# Problems in Binder Design: Ribonuclease P Protein Component 4 from Nanoarchaeota

Target, ribonuclease P protein component 4: MKQKKSKYIYDNIAIDRIRYLYKLSIENIDNIDLSRRYIFILWKIKNKARIRLPDDIRNKFCKRCYTPWIIGKTLRIRIRKGRIIYSCLYCGKVKRFIIRKNLKNI

Starting minibinder, the first reference: DIDEIFRELMRVLNALGNYLTKGEGEDADDEAEEIDEEEYYNKMKEIFIMQFNNLDVLEEQFKGDKKALKKLKKHRKEAKKLKKLFKKLHQ

Backbone model:
Amino acid sequence: MKQKKSKYIYDNIAIDRIRYLYKLSIENIDNIDLSRRYIFILWKIKNKARIRLPDDIRNKFCKRCYTPWIIGKTLRIRIRKGRIIYSCLYCGKVKRFIIRKNLKNI
Amino acid sequence: DIDEIFRELMRVLNALGNYLTKGEGEDADDEAEEIDEEEYYNKMKEIFIMQFNNLDVLEEQFKGDKKALKKLKKHRKEAKKLKKLFKKLHQ
């Protein structure tokens, strides 16, 4: 009982730290090395606390170089027929999501 | 720079609009993750969520810059229109 309540309080503190660090990362986007350091720190907090990142942060940075993603500044998204293409503009990582055609049959 | 961000937001919104209305596009490559139709739809939803969250952050960051806020508000209106179209086409 006490352990669960303690864990809940620590997870909420960690989430608050993560959200603040993400905000700092975005505010300092013009200093990309500092911005990436904030993302790296929040990633370490998430791993230490063994929690899931908030959904509005979880997919908002490059997992290769820890650059926070801002569409148009650090992330390019292209949408084509049946594909979505993410390009990290800092490190050049490209990830493509391509729809499978044959998902109907069991 | 805010103008660069606006250009990319418009480019993404135009790409979403073309997909939703015309289906035009181009491709080719080696490194791709295959996803099913549900995941593809969910990725489109995530992009809309990211666009609105990015706009929220930028509006706070540029609080007091009336020109930037006007541009951000215009782009938010266009994104809302495309989100409604996206929802309608997938109902």
């Amino acid at each position: 009982m006490k352990q669960k309540k303690s864990k809940y309080i620590y997870d909420n503190i960690a989430i608050d730290r993560i959200r603040y660090l993400y905000k700092l990362s975005i505010e300092n986007i013009d200093n990309i090395d500092l911005s990436r350091r904030y993302i790296f720190i929040l990633w370490k907090i998430k791993n230490k606390a063994r929690i899931r990142l908030p959904d509005d942060i979880r997919n908002k940075f490059c997992k290769r170089c820890y650059t926070p993603w801002i569409i148009g500044k650090t992330l390019r998204i292209r949408i084509r027929k049946g594909r979505i293409i993410y390009s990290c503009l800092y490190c050049g990582k490209v990830k493509r999501f391509i729809i499978r055609k044959n998902l109907k049959n069991i | 720079d805010i103008d660069e961000i606006f250009r990319e937001l418009m480019r993404v919104l135009n790409a979403l609009g073309n997909y939703l209305t015309k289906g035009e596009g181009e491709d080719a490559d080696d490194e791709a993750e295959e996803i099913d139709e549900e995941e593809y739809y969910n990725k489109m939803k995530e992009i809309f969520i990211m666009q609105f969250n990015n706009l929220d952050v930028l509006e706070e960051q540029f609080k007091g810059d009336k020109k930037a806020l006007k541009k951000l508000k215009k782009h938010r209106k266009e994104a809302k229109k495309l989100k409604k179209l996206f929802k309608k086409l997938h109902q």

Nothing here was made or tested in a laboratory; the structures and the effects on binding are all computed predictions.

## R11Y and E37V

Problem: In the reference, R11 on helix 1 sits near the target's R76, like charge facing like. E37 on helix 2 packs against the target's I99. What happens when R11 becomes tyrosine and E37 becomes valine?

Solution: The variant scores level with the reference, which stays. Y11 packs on the target's R78 and its side chain hydrogen-bonds to the backbone of I79, but V37 has no steady contact. The pose also shifts, and the binder's D29 and E33 lose salt bridges to the target's R96 and K95. Those losses may offset what the tyrosine gains.

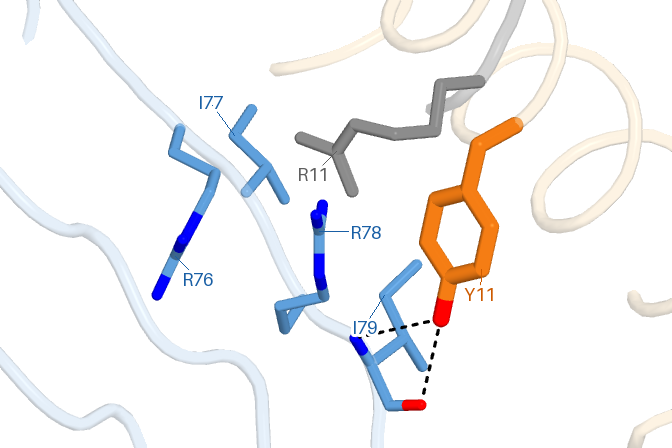
Close-up of R11Y, with the old side chain in gray, the new one in orange and the target's R76, I77, R78 and I79 in blue. In every panel, a dashed line is a polar contact in that particular model; only those that persist from model to model count as bonds in the text.

## E4K and Y40L

Problem: E4, on helix 1, only grazes the target's G72. Y40, on helix 2, does more: its side chain hydrogen-bonds to the backbone of the target's R80 and packs on G82, R83, I84 and I99. Can lysine and leucine replace them?

Solution: By the model, this variant is less likely to bind, and the reference stays. No reliable pose emerges, so the new contacts are unknown. Leucine cannot make tyrosine's hydrogen bond, which may contribute, though E4K could share the blame.

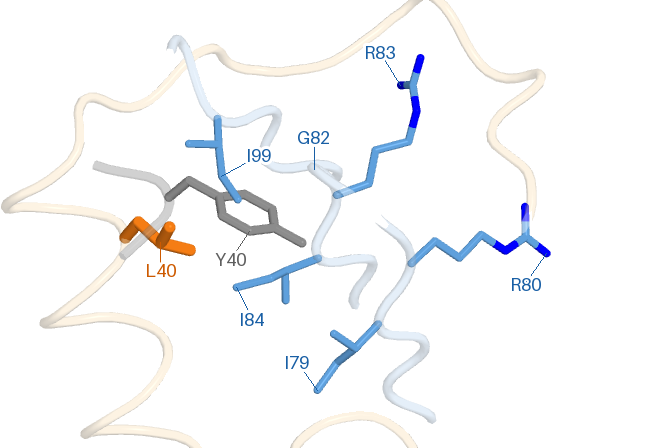
Close-up of Y40L with the target's I79, R80, G82, R83, I84 and I99.

## A28L and V57I

Problem: A28 lies in the loop between the first two helices, just brushing the target's R96. V57, on helix 2, packs on the target's I26. Both mutations enlarge a greasy side chain. Does the extra bulk help?

Solution: The variant scores below the reference, which is kept. The model gives no trustworthy pose, so the contacts cannot explain the result or say which mutation matters.

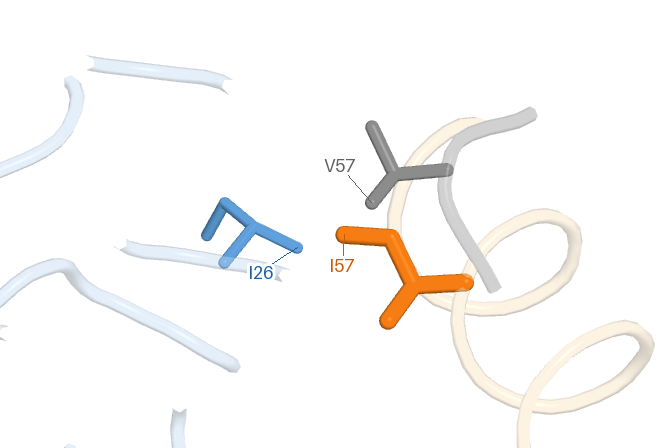
Close-up of V57I with the target's I26.

## E24L and E33F

Problem: Two loop glutamates change. E24 lightly touches the target's K81. E33 packs on K95 and F97, forms a salt bridge with K95, and pairs backbone to backbone with R96 and I98. What follows from leucine at 24 and phenylalanine at 33?

Solution: The variant falls far below the reference, which stays. Its pose is too uncertain to read. One possibility is that bulky phenylalanine fits poorly where the loop runs beside the target, but the two mutations are not separated.

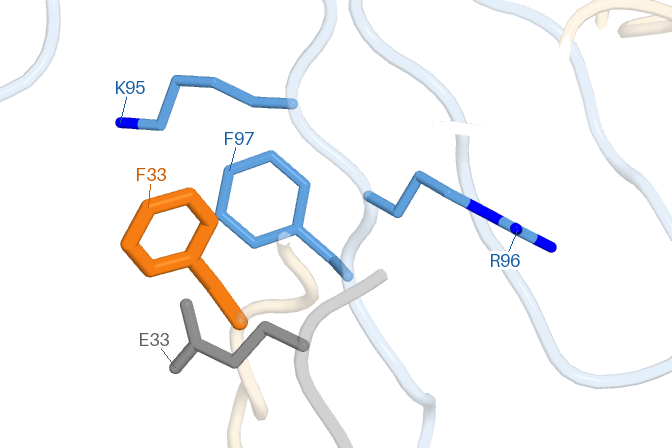
Close-up of E33F with the target's K95, R96 and F97.

## A32V, I35A and N54S

Problem: Loop residue A32 packs on the target's R96. Its neighbor I35 packs on F97 and pairs through its backbone with I98 and R100. On helix 2, N54 packs on I70, and its side chain hydrogen-bonds to the backbone of I71. How does the trio A32V, I35A and N54S fare?

Solution: This variant is more likely to bind, by the model, and becomes the new reference. The pose shifts. V32 has no steady contact, A35 packs on I98, and S54 keeps the hydrogen bond to I71. Elsewhere the binder's Y19 gains packing on I99 and a side-chain hydrogen bond to the backbone of K81, while D29 and E33 lose their salt bridges. The smaller alanine may let the loop settle differently, but no single mutation can take the credit.

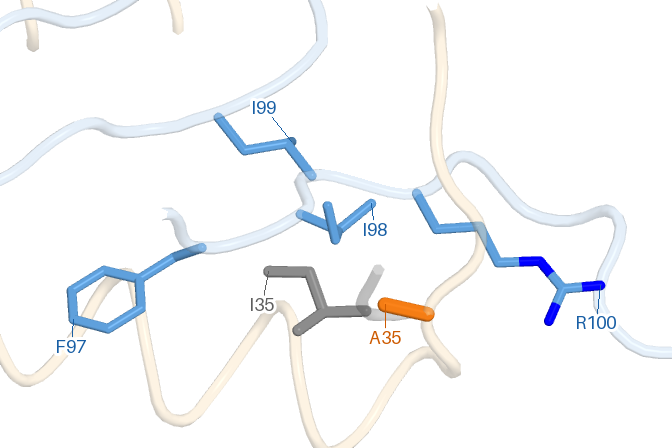
Close-up of I35A with the target's F97, I98, I99 and R100.

## L9F and E37N

Problem: On helix 1, L9 packs on the target's I71. On helix 2, E37 now only grazes N102. What do phenylalanine and asparagine do in their places?

Solution: The variant scores below the reference, which remains. Yet F9 still packs on I71, N37 packs on N102, and the binder's E8 gains a salt bridge with the target's R78. Against that, Y19 loses its contacts with K81 and E33 its packing on I98. Gains and losses look balanced, so the contacts do not account for the drop.

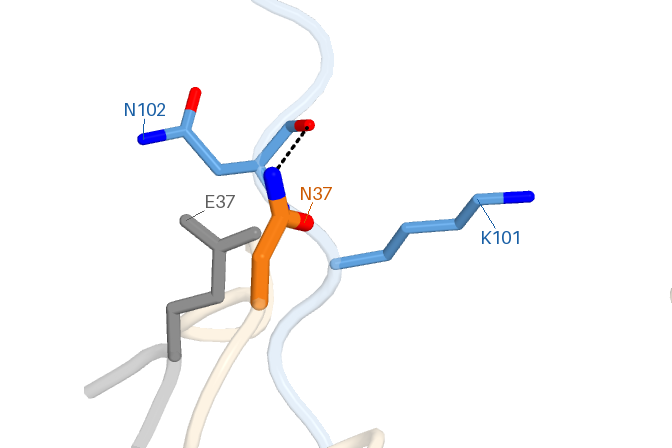
Close-up of E37N with the target's K101 and N102.

## K43A and E78K

Problem: K43, on helix 2, packs on the target's F97. E78, on helix 3, has no steady contact with the target. What happens when the first loses its charge and the second reverses it?

Solution: The variant scores far above the reference and replaces it. A43 still packs on F97, and K78 still touches nothing. Elsewhere, E8 forms a salt bridge with the target's R78, R11 packs on R78, and E24's side chain hydrogen-bonds to the backbone of G82, though Y19 loses its contacts with K81. K43A removes a positive charge facing a target rich in lysine and arginine, a likely help, but E78K is not ruled out.

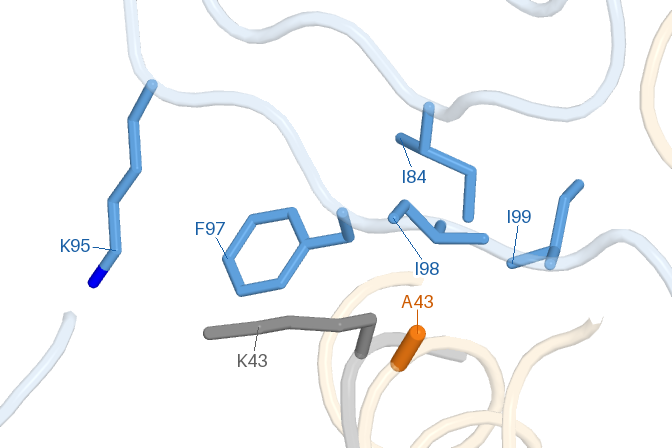
Close-up of K43A with the target's I84, K95, F97, I98 and I99.

## L16I, E24N and S54L

Problem: L16, on helix 1, packs on the target's I79. Loop residue E24 now packs on G82 and R100, hydrogen-bonds to the backbone of G82, and forms a salt bridge with R100. S54 packs on I70 and I71 and hydrogen-bonds to the backbone of I71. Does the interface tolerate isoleucine, asparagine and leucine here?

Solution: By the model, the variant is much less likely to bind; the reference holds. No dependable pose results. Leucine's side chain cannot form the hydrogen bond made by S54, a plausible part of the loss, but three mutations came together.

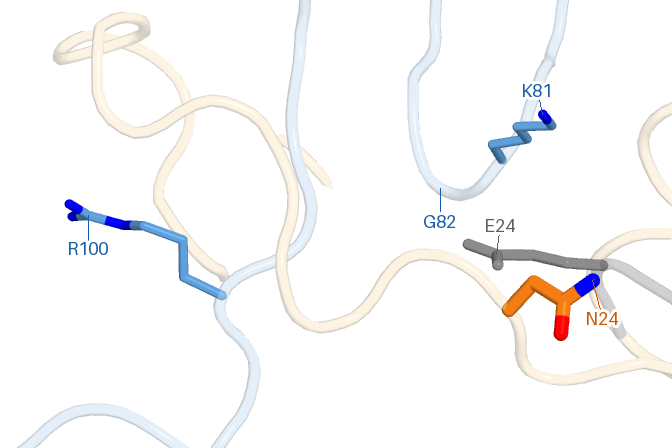
Close-up of E24N with the target's K81, G82 and R100.

## D29H, E37D and S54A

Problem: Loop residue D29 packs on the target's K81, and its backbone hydrogen-bonds to R100. E37 now forms a salt bridge with K101. S54 keeps its contacts with I70 and I71. What if they become histidine, aspartate and alanine?

Solution: The variant lands far below the reference, which stays. H29 and D37 have no steady contacts, and A54 barely reaches I70 and I71. The pose shifts: M44, I47 and M50 gain packing, while E8 and Y19 lose hydrogen bonds to the target's backbone. The lost polar contacts probably outweigh the added greasy ones.

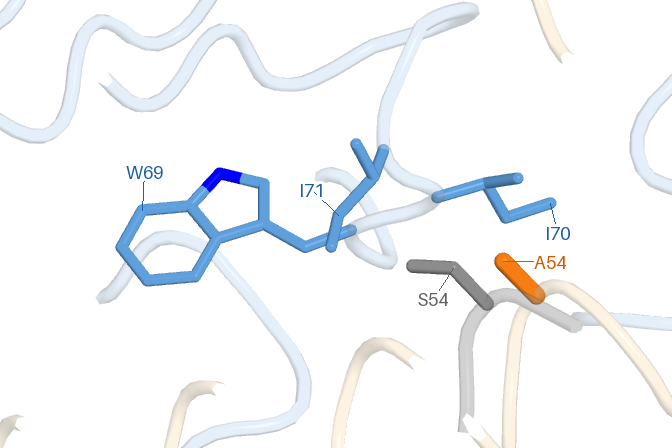
Close-up of S54A with the target's W69, I70 and I71.

## V32A, A43K and S54N

Problem: Each mutation restores a residue of the starting design. V32 now packs on the target's R83 and R100, with a backbone hydrogen bond to R100; A43 packs on F97; S54 holds I70 and I71 as before. Does going back cost anything?

Solution: It does, heavily: the variant scores far below the reference, which is kept. The pose cannot be trusted in detail. Returning a positive charge at 43, facing a basic target, is a likely contributor, though the other two reversals may matter too.

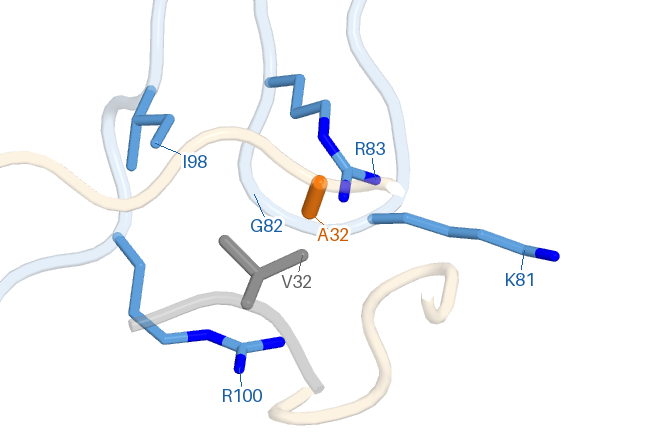
Close-up of V32A, the variant laid onto the reference's pose, with the target's K81, G82, R83, I98 and R100.

## I2K, E33P, I47A and V57I

Problem: I2, on helix 1, has no steady contact. E33 now barely meets the target's I98 and R100. On helix 2, I47 packs on I77, I79 and I84, and V57 on I26 and I70. What is the net effect of changing all four?

Solution: The variant scores above the reference and takes its place. P33 packs on I98, I57 keeps I26 and I70, and the binder's Q61 gains packing on I29. K2 still touches nothing, and A47 only grazes I84 and Y86. Better greasy contact at 33 may help, but the mutations are not separated, and V57I also appeared in a losing variant.

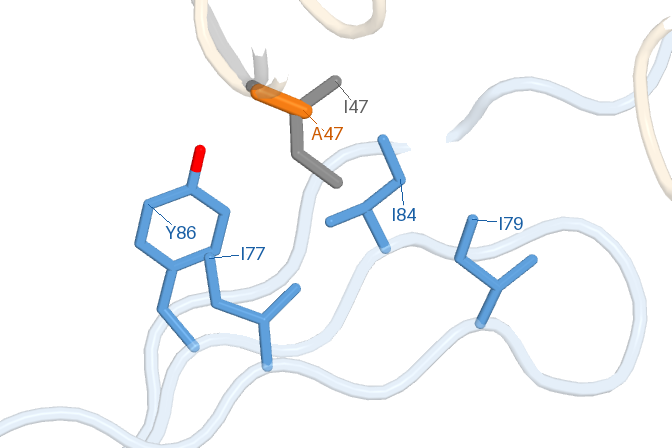
Close-up of I47A with the target's I77, I79, I84 and Y86.

## E24P and H90N

Problem: E24 still has its salt bridge with the target's R100 and its contacts with G82. H90, on helix 3, has no steady contact. Does the binder need that glutamate, or will proline do?

Solution: The model puts the two designs about even, and the reference stays. P24 only grazes the target's G82, K101 and L103, and N90 lightly touches K101. E24's contacts may therefore add little overall, unless H90N compensates for their loss.

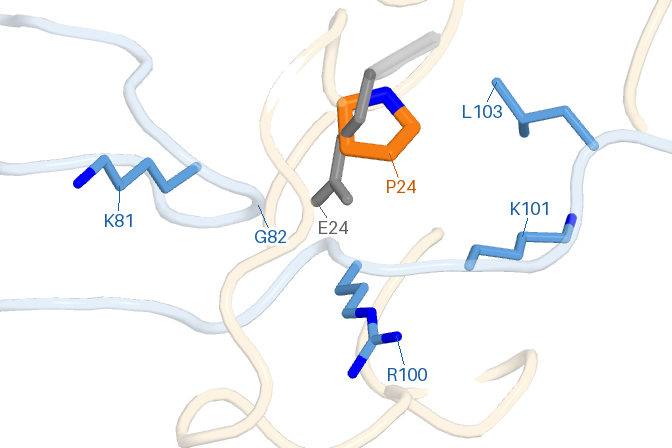
Close-up of E24P with the target's K81, G82, R100, K101 and L103.

## L16R and E24Q

Problem: L16 packs on the target's I79, and E24 keeps the contacts just described. What happens with arginine at 16 and glutamine at 24?

Solution: The variant is much less likely to bind, by the model, so the reference is unchanged. No firm pose is available. Arginine would set a positive charge against greasy I79 on an already basic target, which probably hurts.

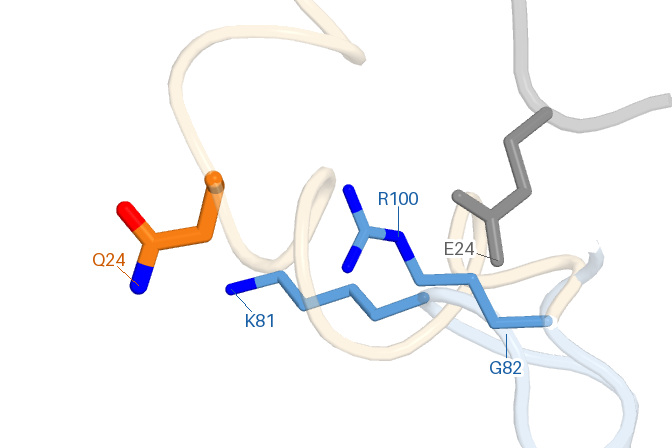
Close-up of E24Q, the variant laid onto the reference's pose, with the target's K81, G82 and R100.

## A35L, N53M and I57Q

Problem: A35 packs on the target's I98 and I99 and pairs through its backbone with R100. On helix 2, N53 packs on K60 and hydrogen-bonds to it, while I57 packs on I26 and I70. Can leucine, methionine and glutamine stand in?

Solution: The variant scores far below the reference, which stays. The pose is unclear. Glutamine puts a polar group where isoleucine met two greasy residues, a likely mismatch, but the other mutations could be as costly.

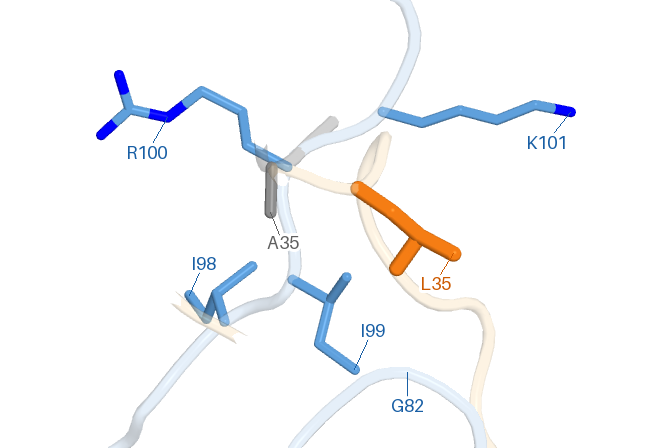
Close-up of A35L with the target's G82, I98, I99, R100 and K101.

## L9N, Y19R and E46Y

Problem: L9 packs on the target's I71. Y19, also on helix 1, packs on I79 and I99 and hydrogen-bonds to the backbone of I99. E46, on helix 2, just brushes N59 and Y86. What do asparagine, arginine and tyrosine do instead?

Solution: A large drop is predicted, and the reference stands. With no settled pose, the new contacts are unknown. Asparagine and arginine replace side chains that packed on isoleucines with more polar ones, which probably weakens the greasy contact.

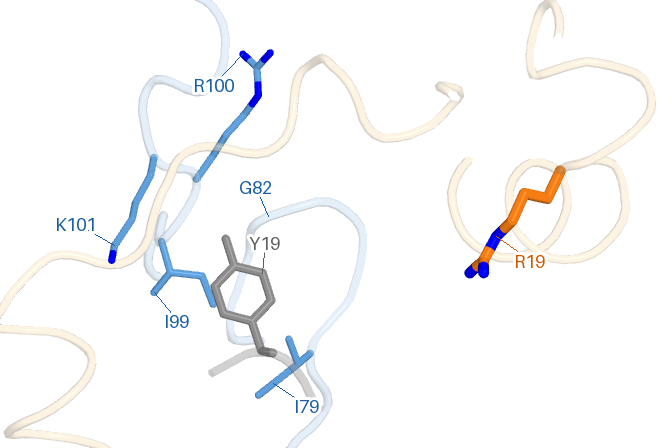
Close-up of Y19R, the variant laid onto the reference's pose, with the target's I79, G82, I99, R100 and K101.

## E24Q, D30P and Q51H

Problem: E24 and D30, both in the loop, form salt bridges with the target's R100. Q51, on helix 2, packs on I71. What if they become glutamine, proline and histidine?

Solution: The variant scores about the same as the reference, which is retained. Q24 packs on R100 and its side chain hydrogen-bonds to the backbone of K101; P30 barely touches R100; H51 still packs on I71. The new hydrogen bond may partly repay the lost salt bridges.

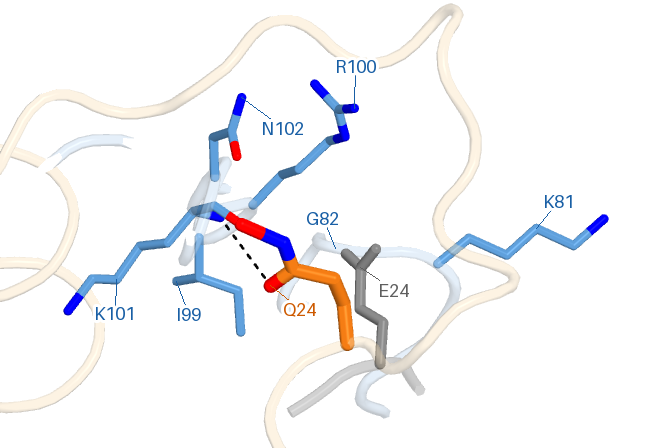
Close-up of E24Q with the target's K81, G82, I99, R100, K101 and N102.

## The best design and what this target wants

The overall best is the variant that brought in I2K, E33P, I47A and V57I on top of A32V, I35A, N54S, K43A and E78K. By the model, it scores far above the starting design.

Final design: DKDEIFRELMRVLNALGNYLTKGEGEDADDEVPEADEEEYYNAMKEAFIMQFNSLDILEEQFKGDKKALKKLKKHRKKAKKLKKLFKKLHQ

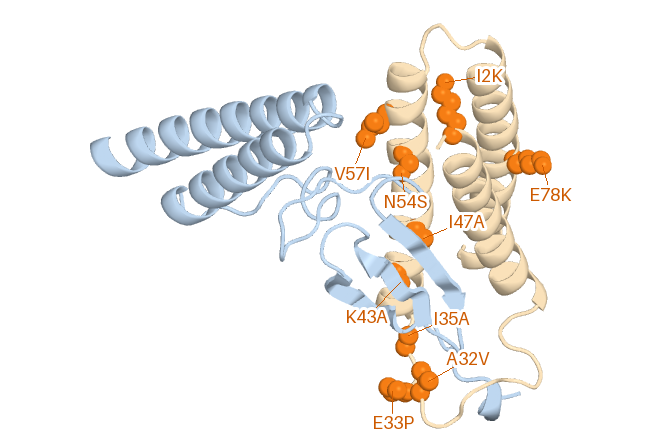
The whole final complex, with the target in pale blue, the binder in pale orange and the side chains that differ from the start as orange spheres.

The predictions favor a greasy stripe along the binder's helix 1, where L9, V12, L16 and Y19 meet the target's I71, I77, I79 and I99. Every variant that altered L9, L16 or Y19 scored lower, though always alongside other mutations. Y40 and I57 on helix 2 also suit greasy contact, and Y40 fared worse as leucine in a paired change.

Position 54 seems to want a small polar side chain: serine hydrogen-bonds to the backbone of I71, and leucine, alanine and asparagine each appeared in variants that scored far lower. In the loop, alanine at 35 and proline at 33 came in with gains, while leucine and phenylalanine there came with large losses.

Charge matters because the target is so basic. The predictions favor acidic residues such as E8 near R78, and advise against lysine at 43, which fell when removed and failed when restored, each time with partners. Yet not every salt bridge is essential: E24 gave way to proline or glutamine at no net cost in two variants. Above all, most mutations here were tested together, so these lessons are best treated as leads to test one at a time.